User: How can a small helical protein cover a site where oily side chains lie among charges and exposed backbone groups that need polar partners? The target is a bacterial ATPase BadF/BadG/BcrA/BcrD type domain-containing protein, and the binder is a 66-residue minibinder.

Target: MFIGIDLGSRTTNLVAIENGLVKDSVIVNSGRSPVAICEKLLDSRNYQGVAVTGYGRHLVGEVLNAKVISEIKAYALGARTLFPYCRTIVDVGGQDCKVIVLDKNGIMHSFEMNDRCAAGTGRFLEVMAGILDLDISEFGKCSLESKTSIQINSTCTVFAESEVISLINSGKPTEAISRGLHQSIARRIAQMVGRVGLVEPVVFAGGGAKNIGLVTLLEEELSAICSIPSEPQIVGAYGAALAAQKTFSNN

Starting binder: SIEARNIYREAVRSLERHGVKVENAEDVDGDEEKLLHLIDELIAILREKGVISDEYIALLEEVRQQ

Advisor: It has to bury nonpolar surface while compensating the polar groups that lose contact with water. All structures and binding outcomes here are computational estimates, and none has been measured. Each mutant is compared with the parent sequence, meaning the best design so far.

User: Binder E55, in helix 4, forms a salt bridge with target R57, hydrogen-bonds to the E71 backbone, and rests against E71 and M113. Is the E55N mutant a stronger binder?

Advisor: No, it's predicted to be weaker, and it has no reliable bound arrangement. Asparagine removes a charge close to the acidic target E71, but giving up the attraction to R57 probably costs more.

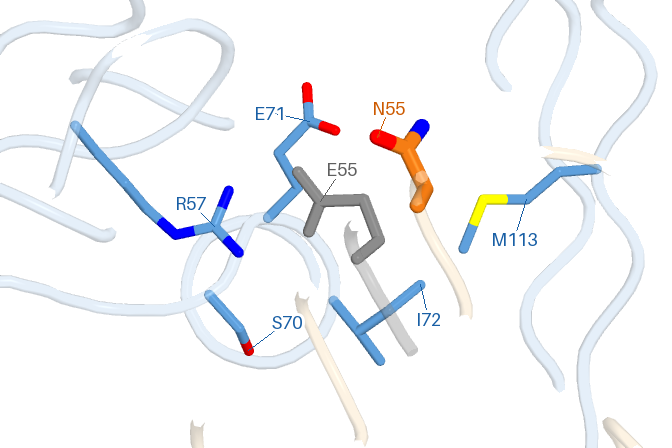
E55N is shown near target R57, E71 and M113, with the old side chain gray, the new one orange and target residues blue. Each close-up shows one of several predicted models, with close polar atoms joined by dashes; only those that persist from model to model count as bonds in the text.

User: Binder I52, in a loop, only grazes target D115. Is I52H a gain, a loss, or neutral for binding?

Advisor: Neutral, by prediction. Histidine lies against target M113, N114 and D115 and hydrogen-bonds to D115. Binder E55 adds contacts with target S70 and I72, while binder E62 loses its bond to the S70 side chain. These changes may offset each other.

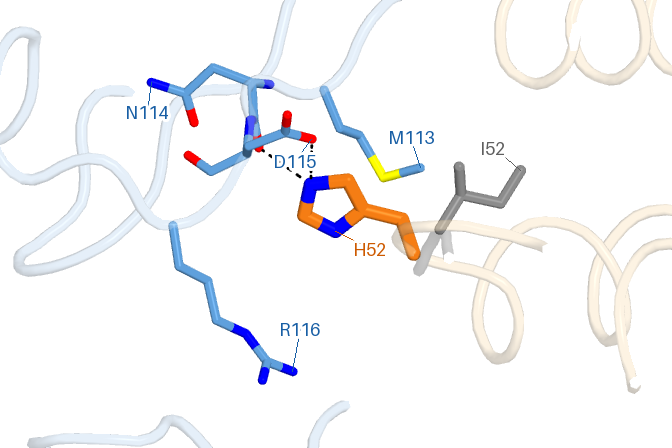
I52H is shown beside target M113, N114 and D115.

User: Which direction does binding move with I52L, at that same peripheral position?

Advisor: Upward, in the predictions, so I52L enters the parent sequence. Leucine makes no persistent target contact, so the contacts don't explain the gain. Its lack of beta branching might suit the loop.

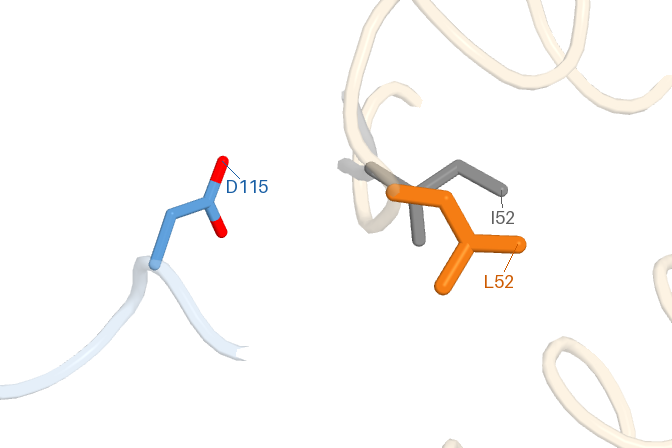
I52L is shown with target D115.

User: Binder N6, in helix 1, hydrogen-bonds to the target M108 backbone and touches H109. Binder E62, in helix 4, bonds to both backbone and side chain of target S70. Does N6Q+E62K strengthen the binder's hold?

Advisor: No, predicted binding gets far weaker, with no dependable placement. Lengthening the amide and reversing the charge could each break hydrogen bonds, but their effects can't be separated.

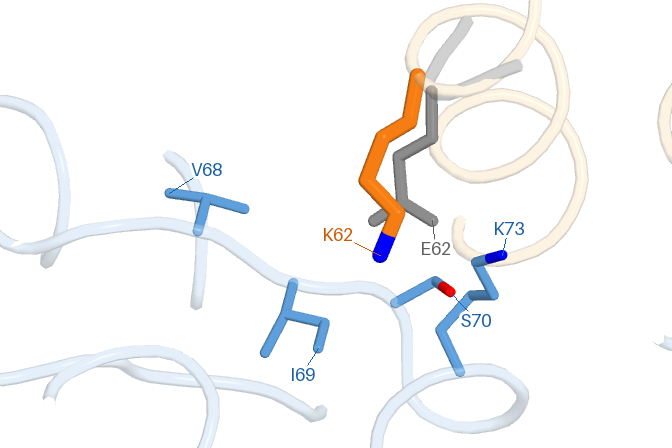
E62K is overlaid on the parent's pose near target V68, I69, S70 and K73.

User: Binder E3, in helix 1, pairs with target K73, touches I107 and M108, and bonds to the M108 backbone. Binder D54, in helix 4, just brushes target R57. Does E3W+D54Y disrupt association?

Advisor: Yes, association is predicted to weaken. W3 lies on target I72, K73 and M108, while Y54 hardly reaches target D115. Binder R9 and E62 gain polar contacts, but E55 loses its hold on target E71. Tryptophan's packing may not repay the lost salt bridge, though either edit could be responsible.

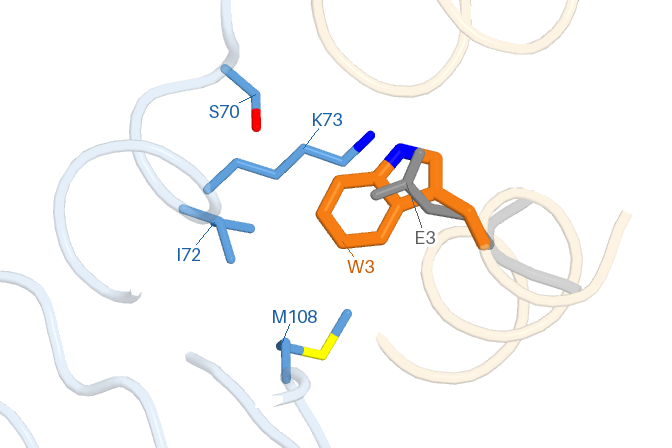
E3W is shown near target I72, K73 and M108, with the old binder overlaid on the new pose.

User: Binder I7, in helix 1, nestles against target M108 and F111. Is the I7Y mutant a stronger binder?

Advisor: No, it's predicted to be much weaker, and its position on the target is uncertain. This nonpolar patch probably lacks room for a large ring tipped with a hydroxyl.

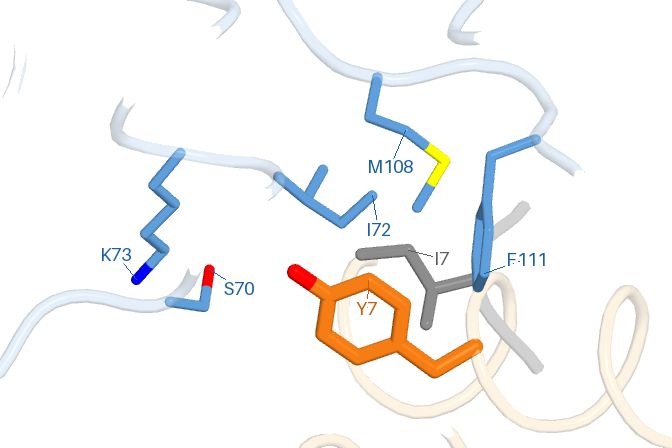
I7Y is shown among target I72, K73, M108 and F111.

User: Binder E3 pairs with target K73, and binder E62 bonds to target S70. How would you label E3Y+E62T: gain, loss, or neutral?

Advisor: A large predicted loss, with no convincing complex. Both carboxylates disappear, plausibly removing a polar anchor from each contacting helix.

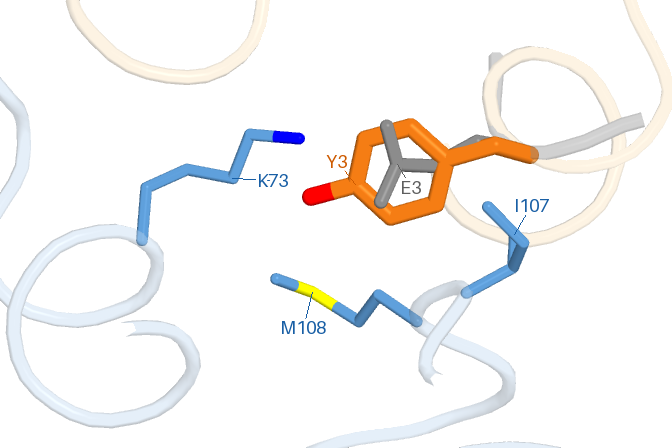
E3Y is overlaid on the parent's pose beside target K73, I107 and M108.

User: Binder D54 only skims target R57, whereas E62 holds target S70. Which direction does binding move with D54P+E62D?

Advisor: Sharply downward, as computed, with no trustworthy geometry. Aspartate keeps the charge but may fall short of target S70, and proline may distort the start of helix 4. Neither edit is tested alone.

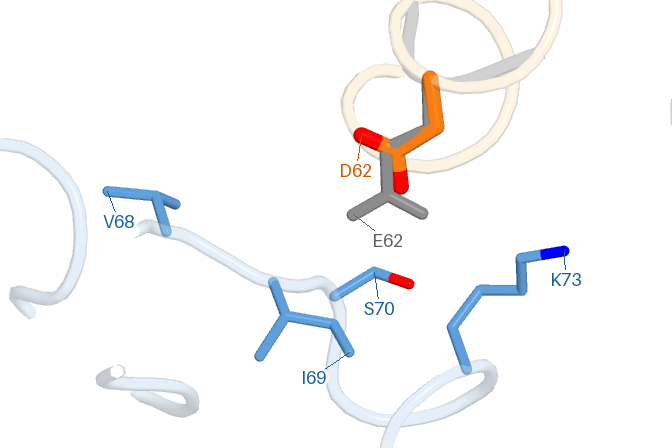
E62D is overlaid on the parent's pose near target I69, S70 and K73.

User: Binder S53, in the loop, touches target M113, and E55 engages target R57 and E71. Does S53R+E55T strengthen the hold?

Advisor: No, modelled binding gets far weaker, and the binder finds no clear seat. Trading an acid for threonine while adding a bulky cation probably suits the neighbourhood of target R57 poorly.

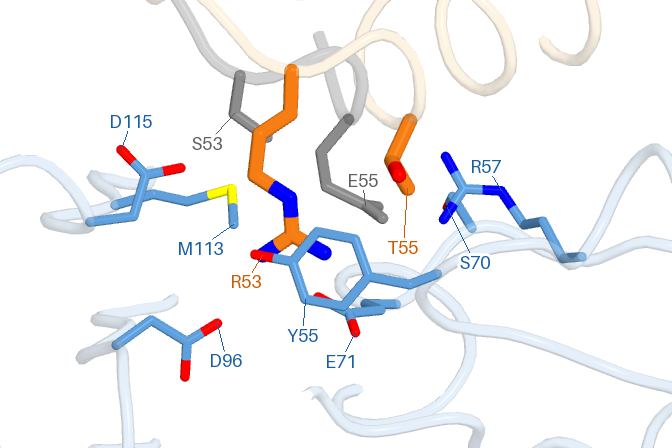
S53R+E55T is overlaid on the parent's pose near target R57, E71, M113 and D115.

User: Binder E10, in helix 1, lies against target S110 and F111 and bonds to the F111 backbone. Binder E55 still pairs with target R57. Does E10S+E55D disrupt association?

Advisor: No, predicted association is greatly promoted, and both edits join I52L in the parent sequence. S10 keeps the backbone bond and packing with target F111. D55 keeps the salt bridge, touches target S70, and bonds to the backbone of I72 as well as E71. Binder A58 also meets S70, although binder R17 loses a salt bridge to target E112. Shorter side chains may let the helices seat more snugly, but neither edit can be credited alone.

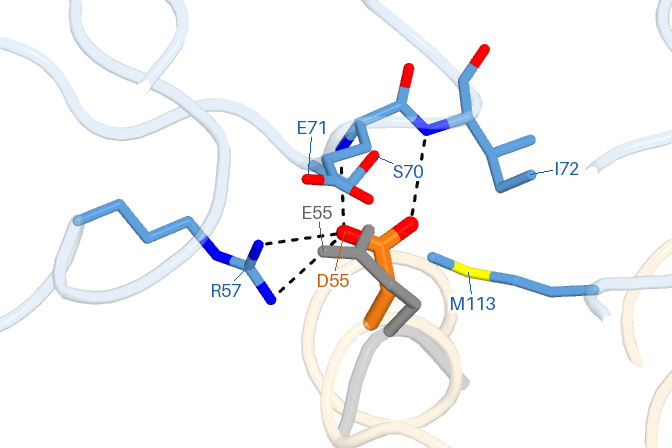
E55D is shown with target R57, S70, E71, I72 and M113.

User: Binder D55 now links target R57 with the E71 and I72 backbone. Is the D55W mutant a stronger binder?

Advisor: No, it's expected to be far weaker, and no credible bound structure emerges. An indole can't stand in for a carboxylate's charge or hydrogen-bond acceptors, and it probably crowds this spot.

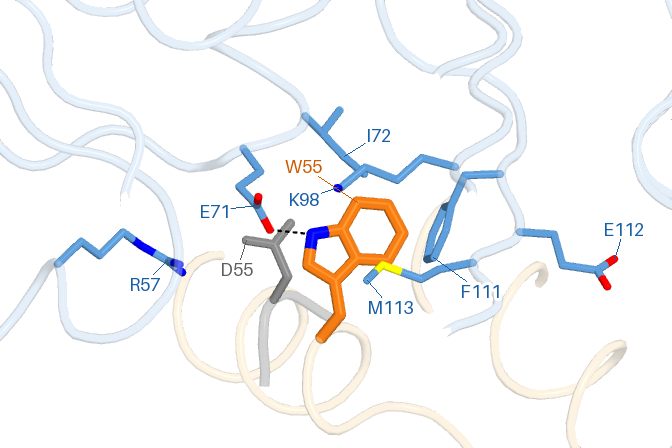
D55W is shown among target R57, E71, I72, F111 and M113.

User: Binder S10 bonds to the target F111 backbone, while S14, a helical turn along, scarcely meets target E112. Is S10W+S14M a gain, a loss, or neutral?

Advisor: A heavy loss in predicted binding, with the docking unresolved. One or both larger side chains may push helix 1 off the target strand.

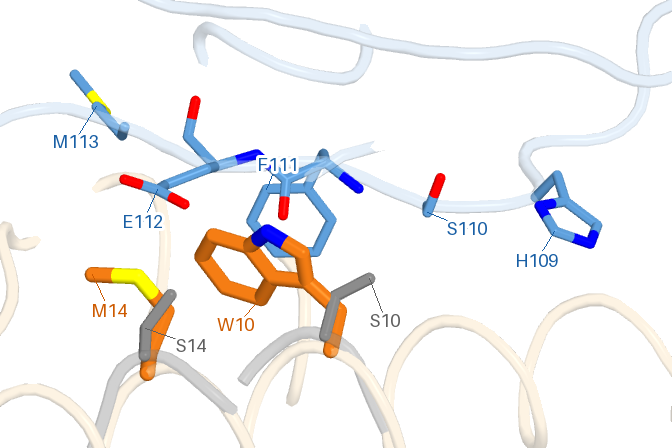
S10W+S14M is overlaid on the parent's pose along target H109 to M113.

User: Binder A58, in helix 4, rests on target S70. Which direction does binding move with A58D?

Advisor: Nowhere; the prediction stays about flat, and alanine is kept. D58 forms a salt bridge with target R57 and a hydrogen bond with target H58, while binder S10 and R13 gain bonds to target S110. The cost of stripping water from another charge may cancel those additions.

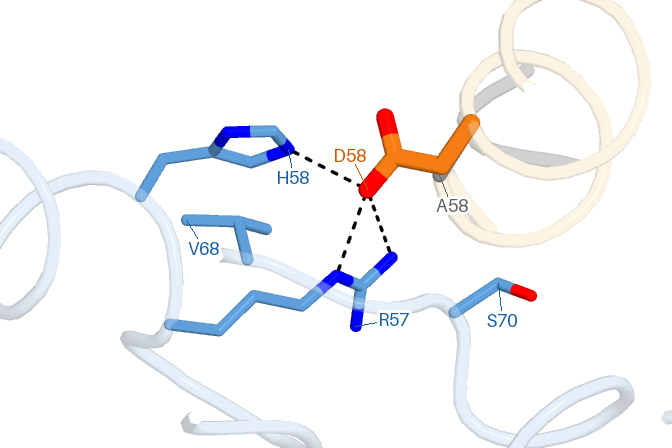
A58D is shown near target R57, H58 and S70.

User: Binder H37, in helix 3, has no lasting contact with the target. Does H37K strengthen the hold?

Advisor: No, computed binding stays roughly where it was. Lysine doesn't engage the target either, which probably explains the indifference. The parent sequence is unchanged.

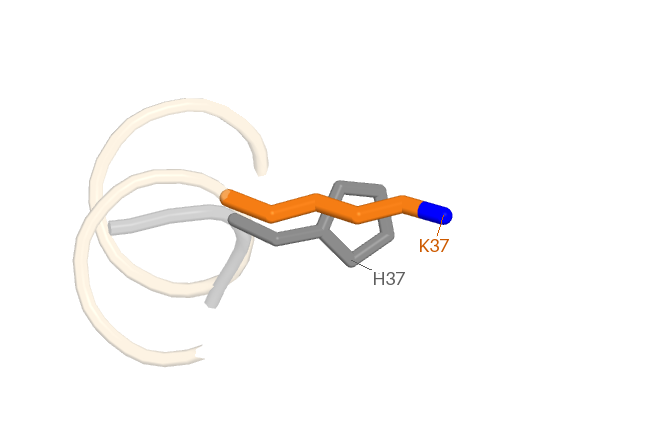
H37K is shown with no target residue close enough to draw.

User: Binder S10 bonds to target F111, and R17, also in helix 1, lies against the like-charged target R195. Does S10I+R17Q disrupt association?

Advisor: Yes, severely, according to the prediction. I10 touches target S110 and F111 but lacks the backbone bond, and Q17 has no stable partner. Binder I7 also loses target F111, and binder Y56 loses its bond to target M113. A branched, nonpolar residue may unsettle the fit along this strand, though losing the arginine's packing could contribute.

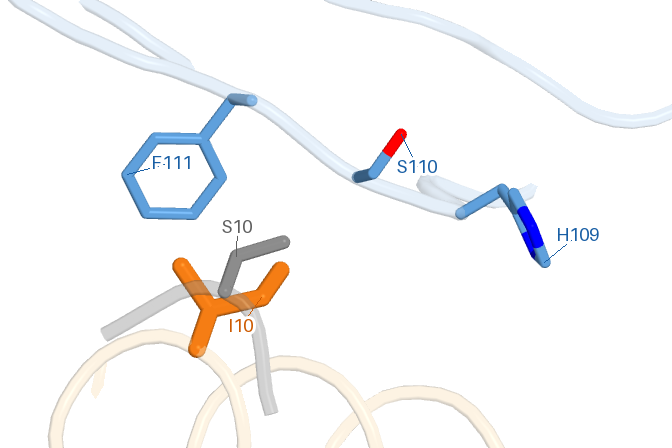
S10I is shown beside target H109, S110 and F111.

User: In the current parent sequence, binder D54 forms a salt bridge with target R57. Binder Y56, in helix 4, covers target F111 and M113 and bonds to the M113 backbone. Is D54E+Y56M a stronger binder?

Advisor: No, it's modelled as far weaker. E54 trades the salt bridge for a hydrogen bond from its own backbone to target R57. M56 touches target F111 and M113 without the hydrogen bond, and binder D55 slips off M113. Either lost polar link could matter.

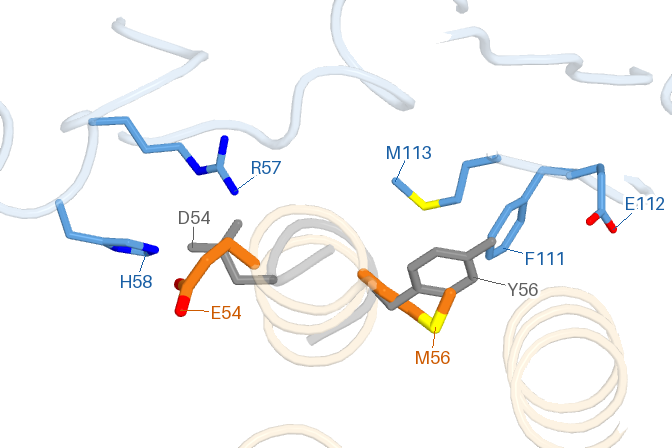
D54E+Y56M is shown with target R57, F111 and M113.

User: What about replacing only that tyrosine on target F111 and M113? Label Y56M as gain, loss, or neutral.

Advisor: Loss, again predicted to be large, so this edit is damaging without D54E. Methionine makes only glancing contact with target F111 and M113. Binder S53 loses M113 too, although binder R17 regains its salt bridge with target E112. Tyrosine probably fits because it combines a broad ring for packing with a hydroxyl for the strand's backbone.

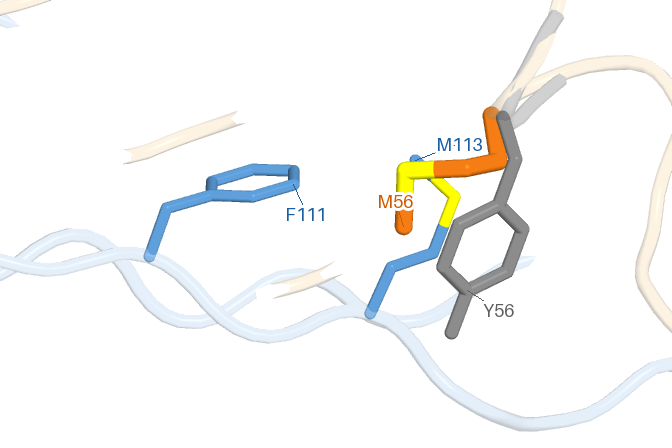
Y56M is shown near target F111 and M113, with the old binder overlaid on the new pose.

User: Binder E3 still engages target K73 and M108, and binder E62 still bonds to target S70. Which direction does binding move with E3V+E62Y?

Advisor: Steeply downward in the predictions, with no well-defined complex. As with E3Y+E62T, neutral replacements seem unable to do the work of these two glutamates, though each edit's share is unknown.

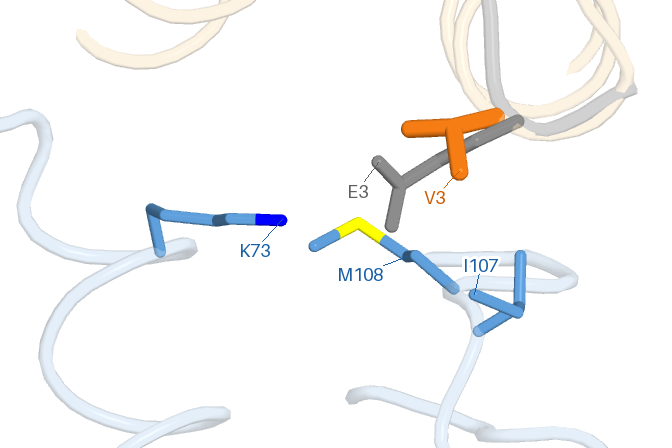
E3V is overlaid on the parent's pose beside target K73, I107 and M108.

User: Which design ranks best overall, and what does this target want from a binder?

Advisor: The best carries E10S+I52L+E55D. It is predicted to bind far better than the start, with a confidently modelled interface.

Final binder: SIEARNIYRSAVRSLERHGVKVENAEDVDGDEEKLLHLIDELIAILREKGVLSDDYIALLEEVRQQ

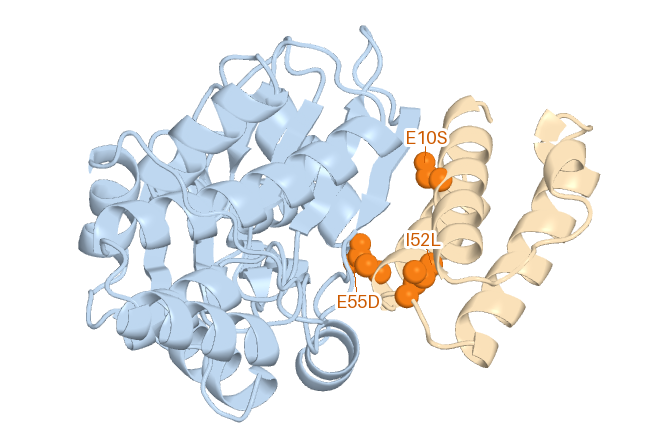
The whole final complex is shown with the target pale blue, the binder pale orange and side chains that differ from the start as orange spheres.

The predictions favor an interface carried by binder helices 1 and 4. At its nonpolar centre, aliphatic I7 and L59 cover target M108 and F111, while Y56 supplies a ring against target F111 and M113 and a hydrogen bond to the backbone.

Around that centre, they favor acids of suitable reach: glutamate at binder position 3 for target K73, glutamate at 62 for target S70, and aspartate at 55 for target R57 and the E71 and I72 backbone. A small, polar serine at binder position 10 suits the target F111 backbone. These preferences rest largely on paired edits. Leucine is favored at binder position 52 despite having no steady contact.

The predictions argue against bulky rings at binder positions 7 and 55, neutralizing 55, or exchanging Y56 for methionine. Less directly, they discourage large nonpolar residues at 10 and replacing the glutamates at 3 and 62. Extra polar contacts at the rim, as with I52H and A58D, bring no predicted advantage.